# Mutating an antibody Fv against 8-oxo-dGTP diphosphatase

Our target is an 8-oxo-dGTP diphosphatase from Planctomycetaceae, possibly a single domain of it: MQIIGISLVEHENCYVVGIRPEGAVLAGFAEFPGGKQLLPESTSETAVRECREETGLQVEALRLLHQEQFTYEHGEVLLDFWQCKLVDGQSPDSLQAPWKWIPRNELDSYSFPPANAVVLEQIRISTPVD

Our starting binder is an antibody Fv, with these heavy-chain and light-chain sequences: VH: QVQLVQSGAEVKKPGSSVKVSCKASGGTLNILGLSWVRQAPGQGLEWMGGIEHIYGLANYAQKFQGRVTITADESTSTAYMELSSLRSEDTAVYYCARPLYGNPHKPGKAIWGQGTMVTVSS VL: DIQMTQSPSTLSASVGDRVTITCRASQSVIRYVAWYQQKPGKAPKLLIYKASRLASGVPSRFSGSGSGTEFTLTISSLQPDDFATYYCQQLLREPYTFGGGTKVEIK

Residues are numbered sequentially along each chain, not by an antibody scheme. Every structure and every effect on binding here is a model's prediction, presumably a reasonable guess, and none has been measured.

Let's look at the site. Heavy-chain CDR-H1 meets a target loop at Gly23 to Val25, while CDR-H2 reaches target Arg20 and Leu26 and strands bearing Ile4, Tyr72 and Val77. CDR-H3 lies against target Ala27 to Phe29 and Ser109 to Ser111. On the light-chain side, CDR-L1 rests on a target helix at Ala117, Val118 and Glu121, and CDR-L2 forms salt bridges with target Asp108. We compare each mutant with the parent sequence, meaning the best design up to that point.

1. We begin with two heavy-chain mutations, leucine 29 to valine in CDR-H1 and alanine 58 to aspartate in CDR-H2. The mutant ranks about level with the parent sequence. Neither side chain at position 29 makes a lasting contact with the target. Ala58 only grazes target Tyr72, and the aspartate grazes Tyr72 and Glu73. Both positions are peripheral, which probably explains why so little changes. The parent sequence stays.

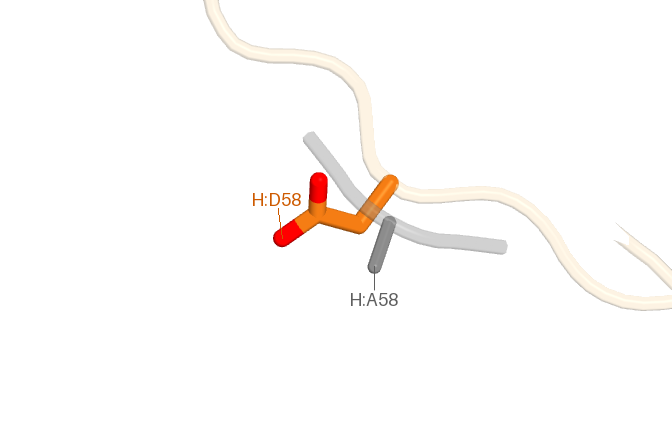
Heavy-chain alanine 58 to aspartate, with the old side chain gray and the new one orange; target residues, blue in these close-ups, are too distant to appear here. The close-ups each come from a single predicted structure, whose polar contacts are dashed; the discussion ignores those that don't recur across predictions.

2. Next is heavy-chain asparagine 103 to serine, in CDR-H3. This mutant ranks far lower, and we leave it behind. Asn103 lies against target Tyr110, but with serine the model cannot place the antibody reliably, so we have no new contacts to inspect. Serine is polar too, but shorter, and may lack the reach to fill this space.

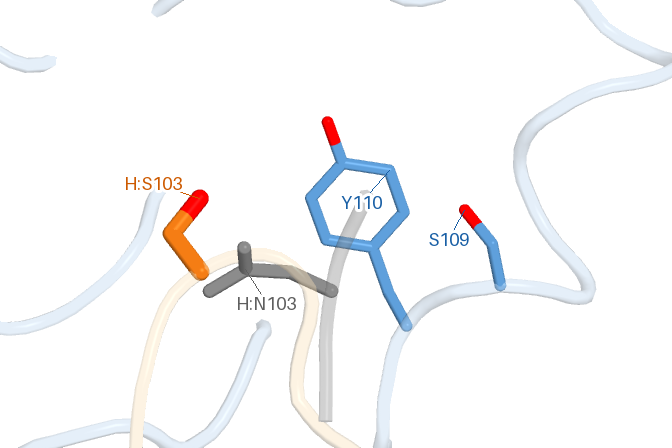
Heavy-chain asparagine 103 to serine, beside target Ser109 and Tyr110.

3. In CDR-L1 we change light-chain isoleucine 30 to phenylalanine. The mutant is expected to be a stronger binder. The ring covers the same target residues as isoleucine did: Ala117, Val118 and Glu121. Nearby, light-chain Tyr32 gains a hydrogen bond to the backbone of target Phe112 and settles against Pro114, while some contacts elsewhere lapse, including heavy-chain Tyr55 with target Leu79. A broad, flat ring may seat the loop better on this helix. This becomes the parent sequence.

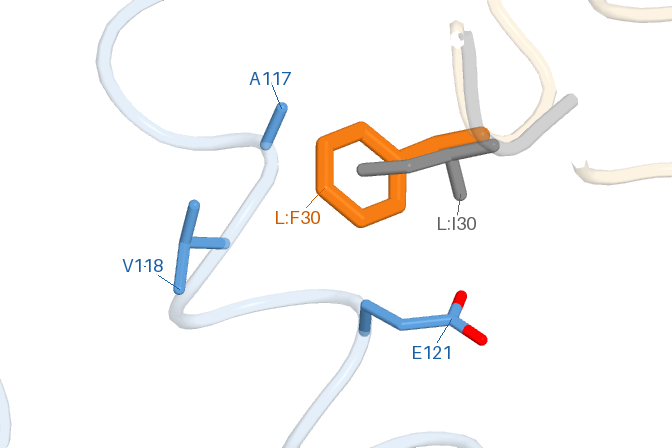
Light-chain isoleucine 30 to phenylalanine, with target Ala117, Val118 and Glu121.

4. Now take heavy-chain tyrosine 101 to glutamate, in CDR-H3. Its rank is much lower. The tyrosine lies on target Gly28 and Phe29, whereas glutamate only brushes Ala27 and Gly28. Heavy-chain Pro99 also loses target Leu26 and Phe29, and heavy-chain Gly102 loses its backbone-to-backbone hydrogen bond with target Ser111. A flexible, charged side chain seems a poor substitute for a ring on this nonpolar patch, and we keep the tyrosine.

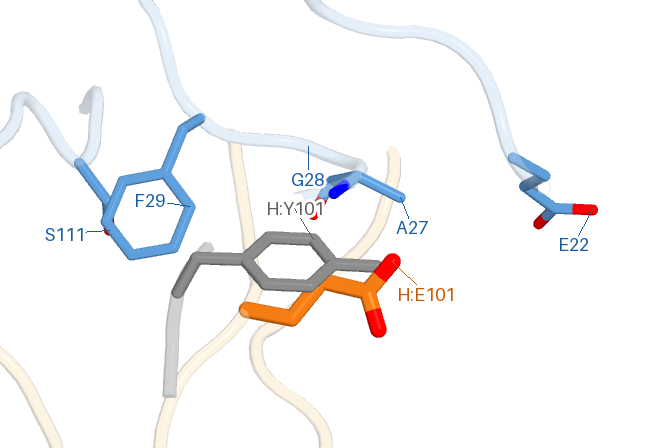
Heavy-chain tyrosine 101 to glutamate, near target Glu22, Ala27, Gly28, Phe29 and Ser111.

5. In the same loop, we try heavy-chain proline 99 to tyrosine. We get a lower-ranking mutant, so proline stays. Pro99 nestles against target Leu26 and Phe29, while the larger tyrosine finds no consistent partner. Heavy-chain Tyr101 picks up target Ser111, but the backbone pairing of heavy-chain Gly102 with that serine disappears. Proline restricts the backbone, so it may shape the loop as well as supply a compact nonpolar surface.

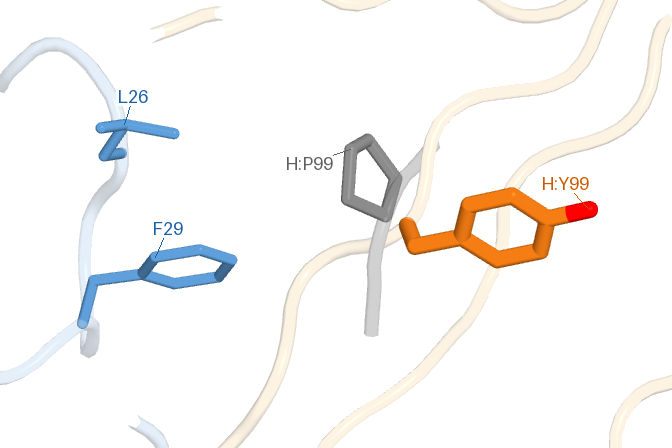
Heavy-chain proline 99 to tyrosine, with target Leu26 and Phe29.

6. This mutant pairs heavy-chain histidine 53 to tyrosine with heavy-chain isoleucine 54 to tryptophan, both in CDR-H2. It is expected to be a weaker binder. In the parent sequence, His53 touches and hydrogen-bonds to target Tyr72; the tyrosine lies on target Val25 and Leu26 instead. Ile54 meets target Arg20 and Val25, while tryptophan spreads across Arg20, Leu26, Phe29, Glu31 and Pro113. Meanwhile heavy-chain Asn30 loses its hydrogen bond to the target Gly23 backbone, and heavy-chain Tyr55 leaves target Ile4. The added bulk may displace these neighbours, though we cannot single out either mutation. Neither is kept.

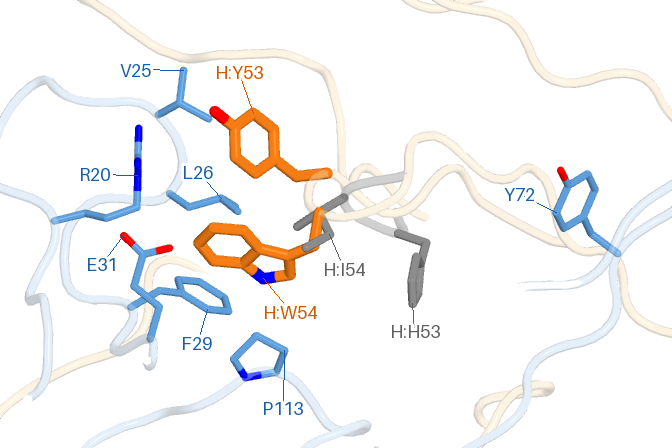
Heavy-chain histidine 53 to tyrosine and isoleucine 54 to tryptophan, among target Arg20, Val25, Leu26, Phe29, Glu31, Tyr72 and Pro113.

7. We combine heavy-chain asparagine 103 to threonine with light-chain tyrosine 49 to histidine, a framework mutation. The pair ranks lower and is dropped. Threonine keeps the contact with target Tyr110 and adds Ile19, and either residue at light-chain position 49 only skims target Ser111. Elsewhere, heavy-chain Pro99 comes away from target Leu26 and Phe29. Threonine's extra methyl group may fill the space better than serine did, but the second mutation clouds that comparison.

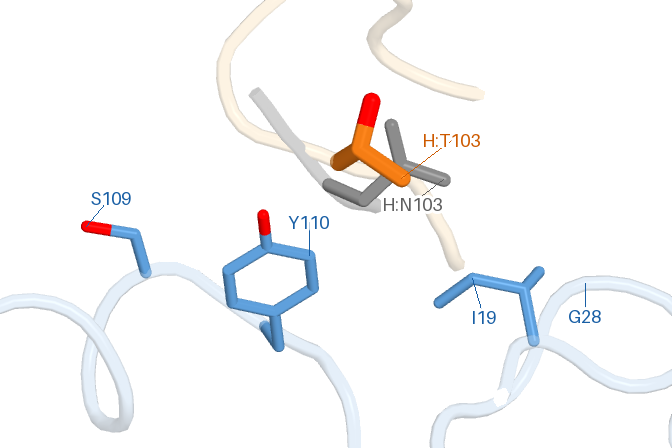
Heavy-chain asparagine 103 to threonine, with target Ile19, Gly28, Ser109 and Tyr110.

8. Here we make heavy-chain tyrosine 101 to serine. The mutant falls far below the parent sequence, which we retain. The ring that covered target Gly28 and Phe29 is gone, and no dependable complex emerges. Since serine is neutral, glutamate's charge is unlikely to be the whole story at this position. What both replacements lack is a large aromatic surface.

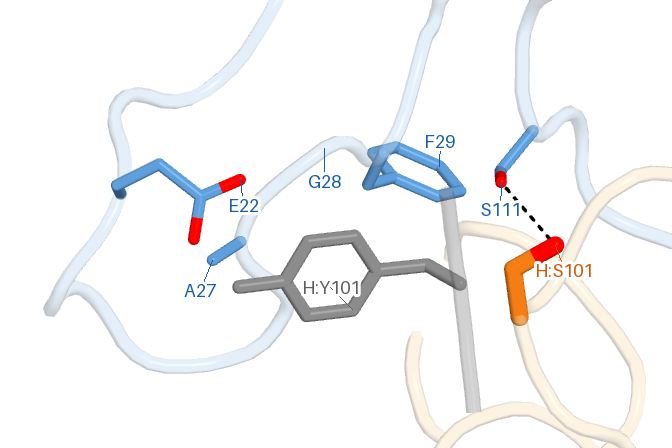
Heavy-chain tyrosine 101 to serine, near target Glu22, Ala27, Gly28, Phe29 and Ser111.

9. Further along CDR-H3 comes heavy-chain proline 104 to histidine. We expect a much weaker binder and keep the proline. Pro104 rests on target Ser109 and Tyr110. Histidine holds on to Tyr110 and even hydrogen-bonds to it, but gives up Ser109. Heavy-chain Pro99 loses target Phe29, and heavy-chain Gly102 again loses its backbone pairing with target Ser111. Apparently a new hydrogen bond cannot make up for disturbing the loop's shape.

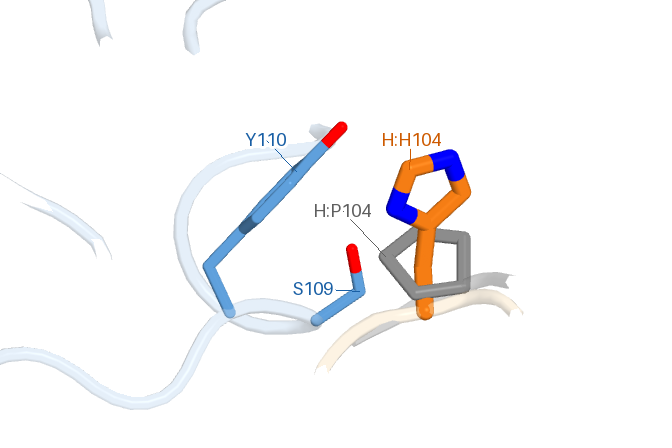
Heavy-chain proline 104 to histidine, beside target Ser109 and Tyr110.

10. In CDR-L1, consider light-chain tyrosine 32 to histidine. This one ranks far lower. Tyr32 hydrogen-bonds to the backbone of target Phe112 and lies against Pro114 and Ala117, of which histidine keeps only Ala117. The smaller ring, with no hydroxyl at its tip, probably cannot span the distance. Heavy-chain contacts suffer too, with Tyr60 losing target Glu73. The parent sequence is unchanged.

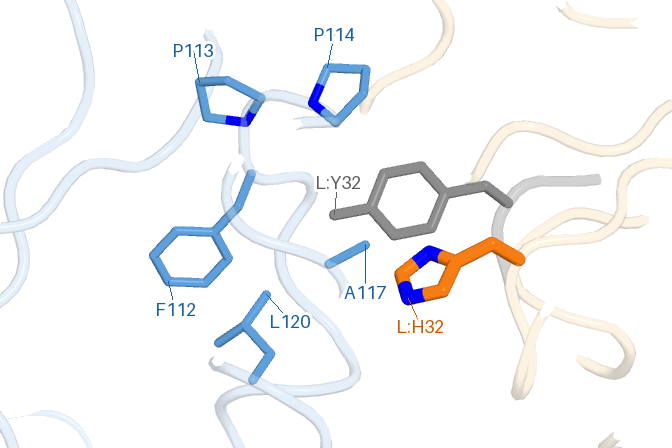
Light-chain tyrosine 32 to histidine, with target Phe112, Pro113, Pro114, Ala117 and Leu120.

11. Now light-chain phenylalanine 30 to valine comes together with light-chain tyrosine 32 to glutamate. A much weaker binder is predicted, and both mutations are discarded. Valine retains target Glu121 but loses Ala117 and Val118. Glutamate touches only target Ala117, without the Pro114 contact or the hydrogen bond to Phe112. Removing both rings plausibly leaves this surface poorly covered, although we cannot divide the cost between them.

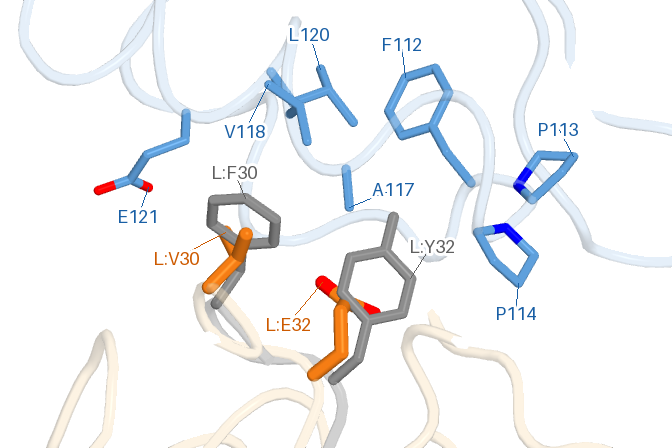
Light-chain phenylalanine 30 to valine and tyrosine 32 to glutamate, with target Phe112, Pro113, Pro114, Ala117, Val118, Leu120 and Glu121.

12. We then try light-chain phenylalanine 30 to leucine on its own. The mutant ranks far lower, so phenylalanine stays. Where the ring sat on target Ala117, Val118 and Glu121, we now have no trustworthy placement of the antibody. Isoleucine, which is the same size as leucine, did reach those residues in the starting design. Exact shape may therefore matter beyond being hydrophobic, but the contacts do not explain so large a drop.

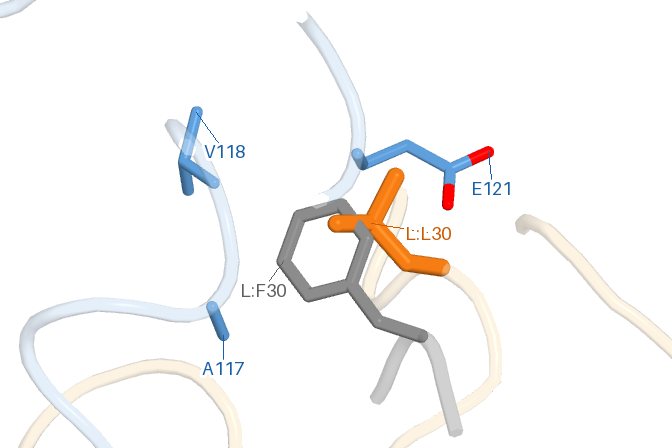
Light-chain phenylalanine 30 to leucine, with target Ala117, Val118 and Glu121.

13. In CDR-H3 we make heavy-chain leucine 100 to proline and heavy-chain lysine 106 to glutamine. This mutant ranks higher. Position 100 only grazes target Phe29, before and after, and position 106 trades a faint touch on target Glu22 for one on Gly28. Heavy-chain Arg98 regains its hydrogen bond to the target Ala27 backbone, although heavy-chain Pro99 loses target Leu26 and light-chain Arg93 loses a salt bridge with target Glu68. The effect may be indirect, through loop shape, and we cannot credit either mutation alone. Both enter the parent sequence.

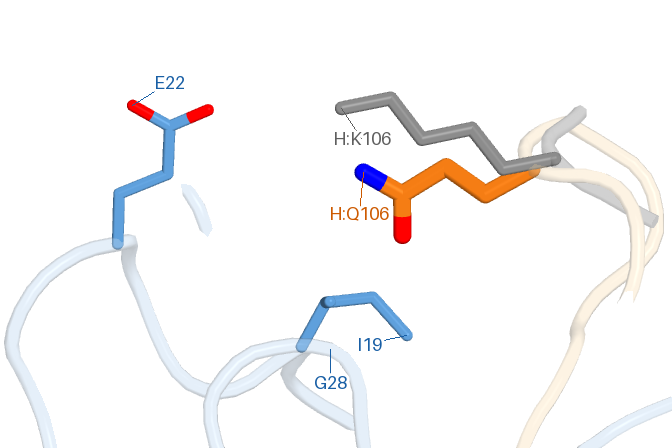
Heavy-chain lysine 106 to glutamine, near target Ile19, Glu22 and Gly28.

14. Over in CDR-H2, we change heavy-chain histidine 53 to asparagine. We expect a stronger binder, and this mutant becomes the parent sequence. His53 has by now shifted onto target Leu26, whereas asparagine sits against target Tyr72. Heavy-chain Asn103 gains target Ile19, and light-chain Arg93 recovers its salt bridge with target Glu68. A compact amide may fit beside Tyr72 more easily than a ring, which would also agree with tyrosine leaving that spot in mutant 6.

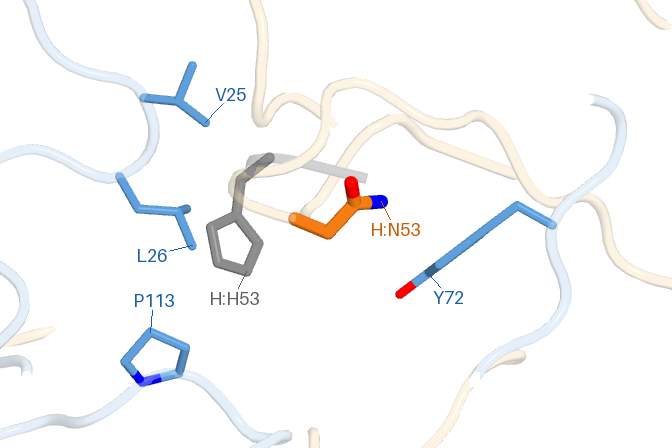
Heavy-chain histidine 53 to asparagine, with target Val25, Leu26, Tyr72 and Pro113.

15. In CDR-H1 we test heavy-chain leucine 32 to phenylalanine. It ranks far below the parent sequence. Leucine sits snugly on target Val25, but the bigger ring hardly meets it. Heavy-chain Asn53, Ile54 and Asn103 lose target Tyr72, Arg20 and Ile19, respectively. Light-chain Arg31 gains a salt bridge with target Glu121, but also approaches the like charge of Arg124. The ring seems to shift the whole fit, and we keep leucine.

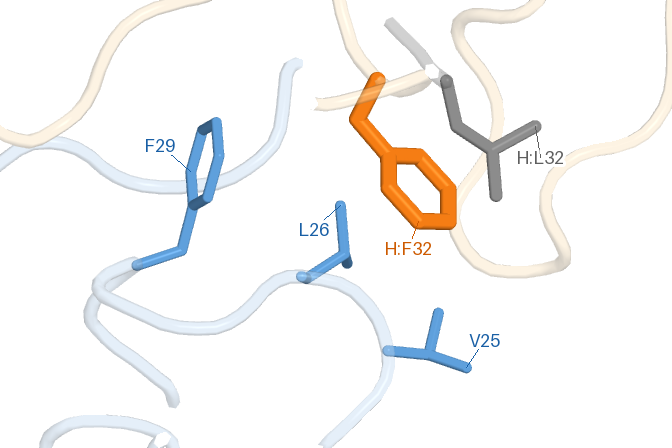
Heavy-chain leucine 32 to phenylalanine, with the old binder laid onto the new pose near target Val25, Leu26 and Phe29.

16. Also in CDR-H1, we pair heavy-chain threonine 28 to tyrosine with heavy-chain glycine 33 to arginine. The mutant is expected to be a far weaker binder and is set aside. Thr28 just brushes target Glu22 and Gly23, and Gly33 brushes Val25. After the change, the model settles on no convincing complex. Both mutations add bulk, and arginine brings a charge toward a nonpolar stretch, so either could be responsible.

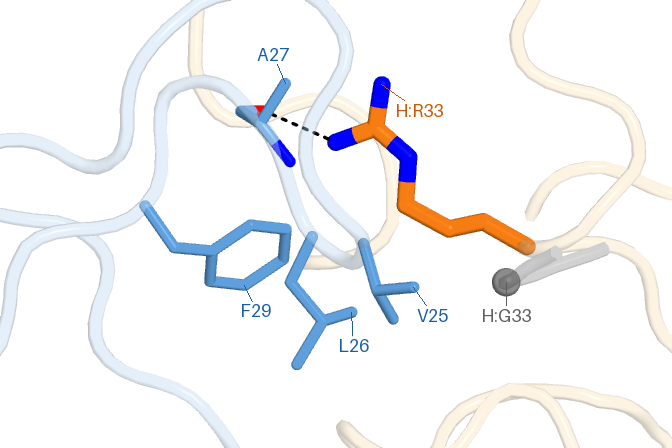
Heavy-chain glycine 33 to arginine, near target Val25, Leu26, Ala27 and Phe29.

17. Within CDR-H3, we make heavy-chain glycine 102 to threonine. Its rank drops sharply, and glycine stays. The backbone of Gly102 hydrogen-bonds to target Ser111, including to its backbone, while the threonine mutant has no reliable pose. Glycine allows a close approach and unusual backbone angles, and a branched side chain probably interferes with one or both.

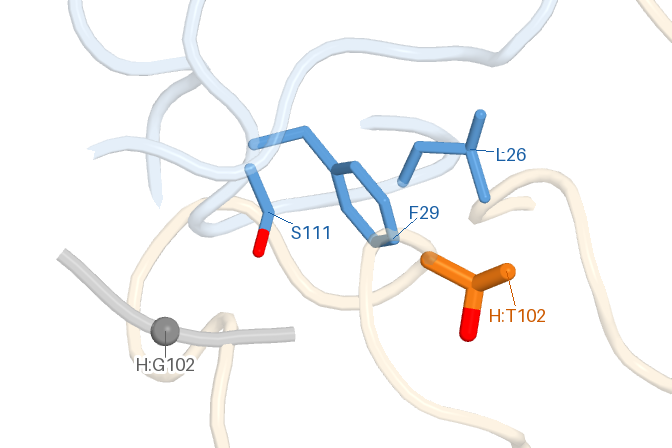
Heavy-chain glycine 102 to threonine, with the mutant laid onto the earlier design's pose near target Leu26, Phe29 and Ser111.

The best design overall is mutant 14, with these sequences: VH: QVQLVQSGAEVKKPGSSVKVSCKASGGTLNILGLSWVRQAPGQGLEWMGGIENIYGLANYAQKFQGRVTITADESTSTAYMELSSLRSEDTAVYYCARPPYGNPHQPGKAIWGQGTMVTVSS VL: DIQMTQSPSTLSASVGDRVTITCRASQSVFRYVAWYQQKPGKAPKLLIYKASRLASGVPSRFSGSGSGTEFTLTISSLQPDDFATYYCQQLLREPYTFGGGTKVEIK

It carries light-chain Phe30 and heavy-chain Asn53, Pro100 and Gln106. It ranks far higher than the starting design, and its interface is predicted with confidence.

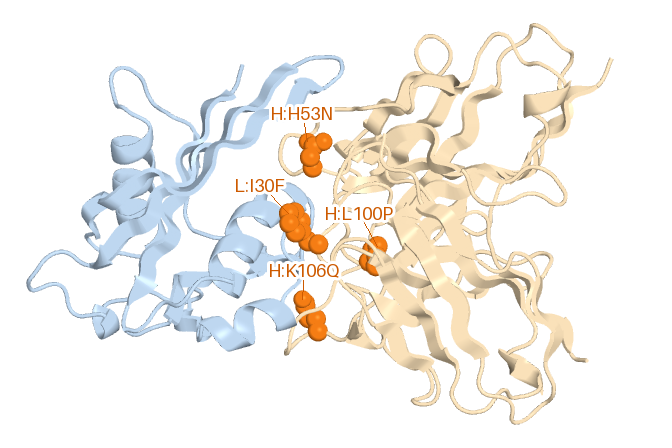
The whole final complex, with the target pale blue, the binder pale orange and the side chains that differ from the start as orange spheres.

So what does this target want? In CDR-H3, the predictions favor an aromatic heavy-chain Tyr101 over target Gly28 and Phe29, glycine at 102 to pair with target Ser111, and asparagine at 103 against target Ile19 and Tyr110. They favor prolines at heavy-chain 99 and 104, and Pro100 with Gln106 as a pair.

On the light-chain side, they favor Phe30 on the target helix at Ala117 to Glu121, and Tyr32 reaching the target Phe112 backbone. Positively charged light-chain Arg31, Lys50 and Arg53 meet target Asp108, and light-chain Arg93 meets target Glu68, though no mutant tests these directly.

Around target Val25 and Tyr72, the predictions favor modest side chains, heavy-chain Leu32 and Asn53. They argue against adding bulk there, replacing the contacting aromatic rings with smaller or charged groups, or disturbing the glycine and prolines at heavy-chain 99, 102 and 104. In these models, a new contact is worth little if it unseats the ones around it.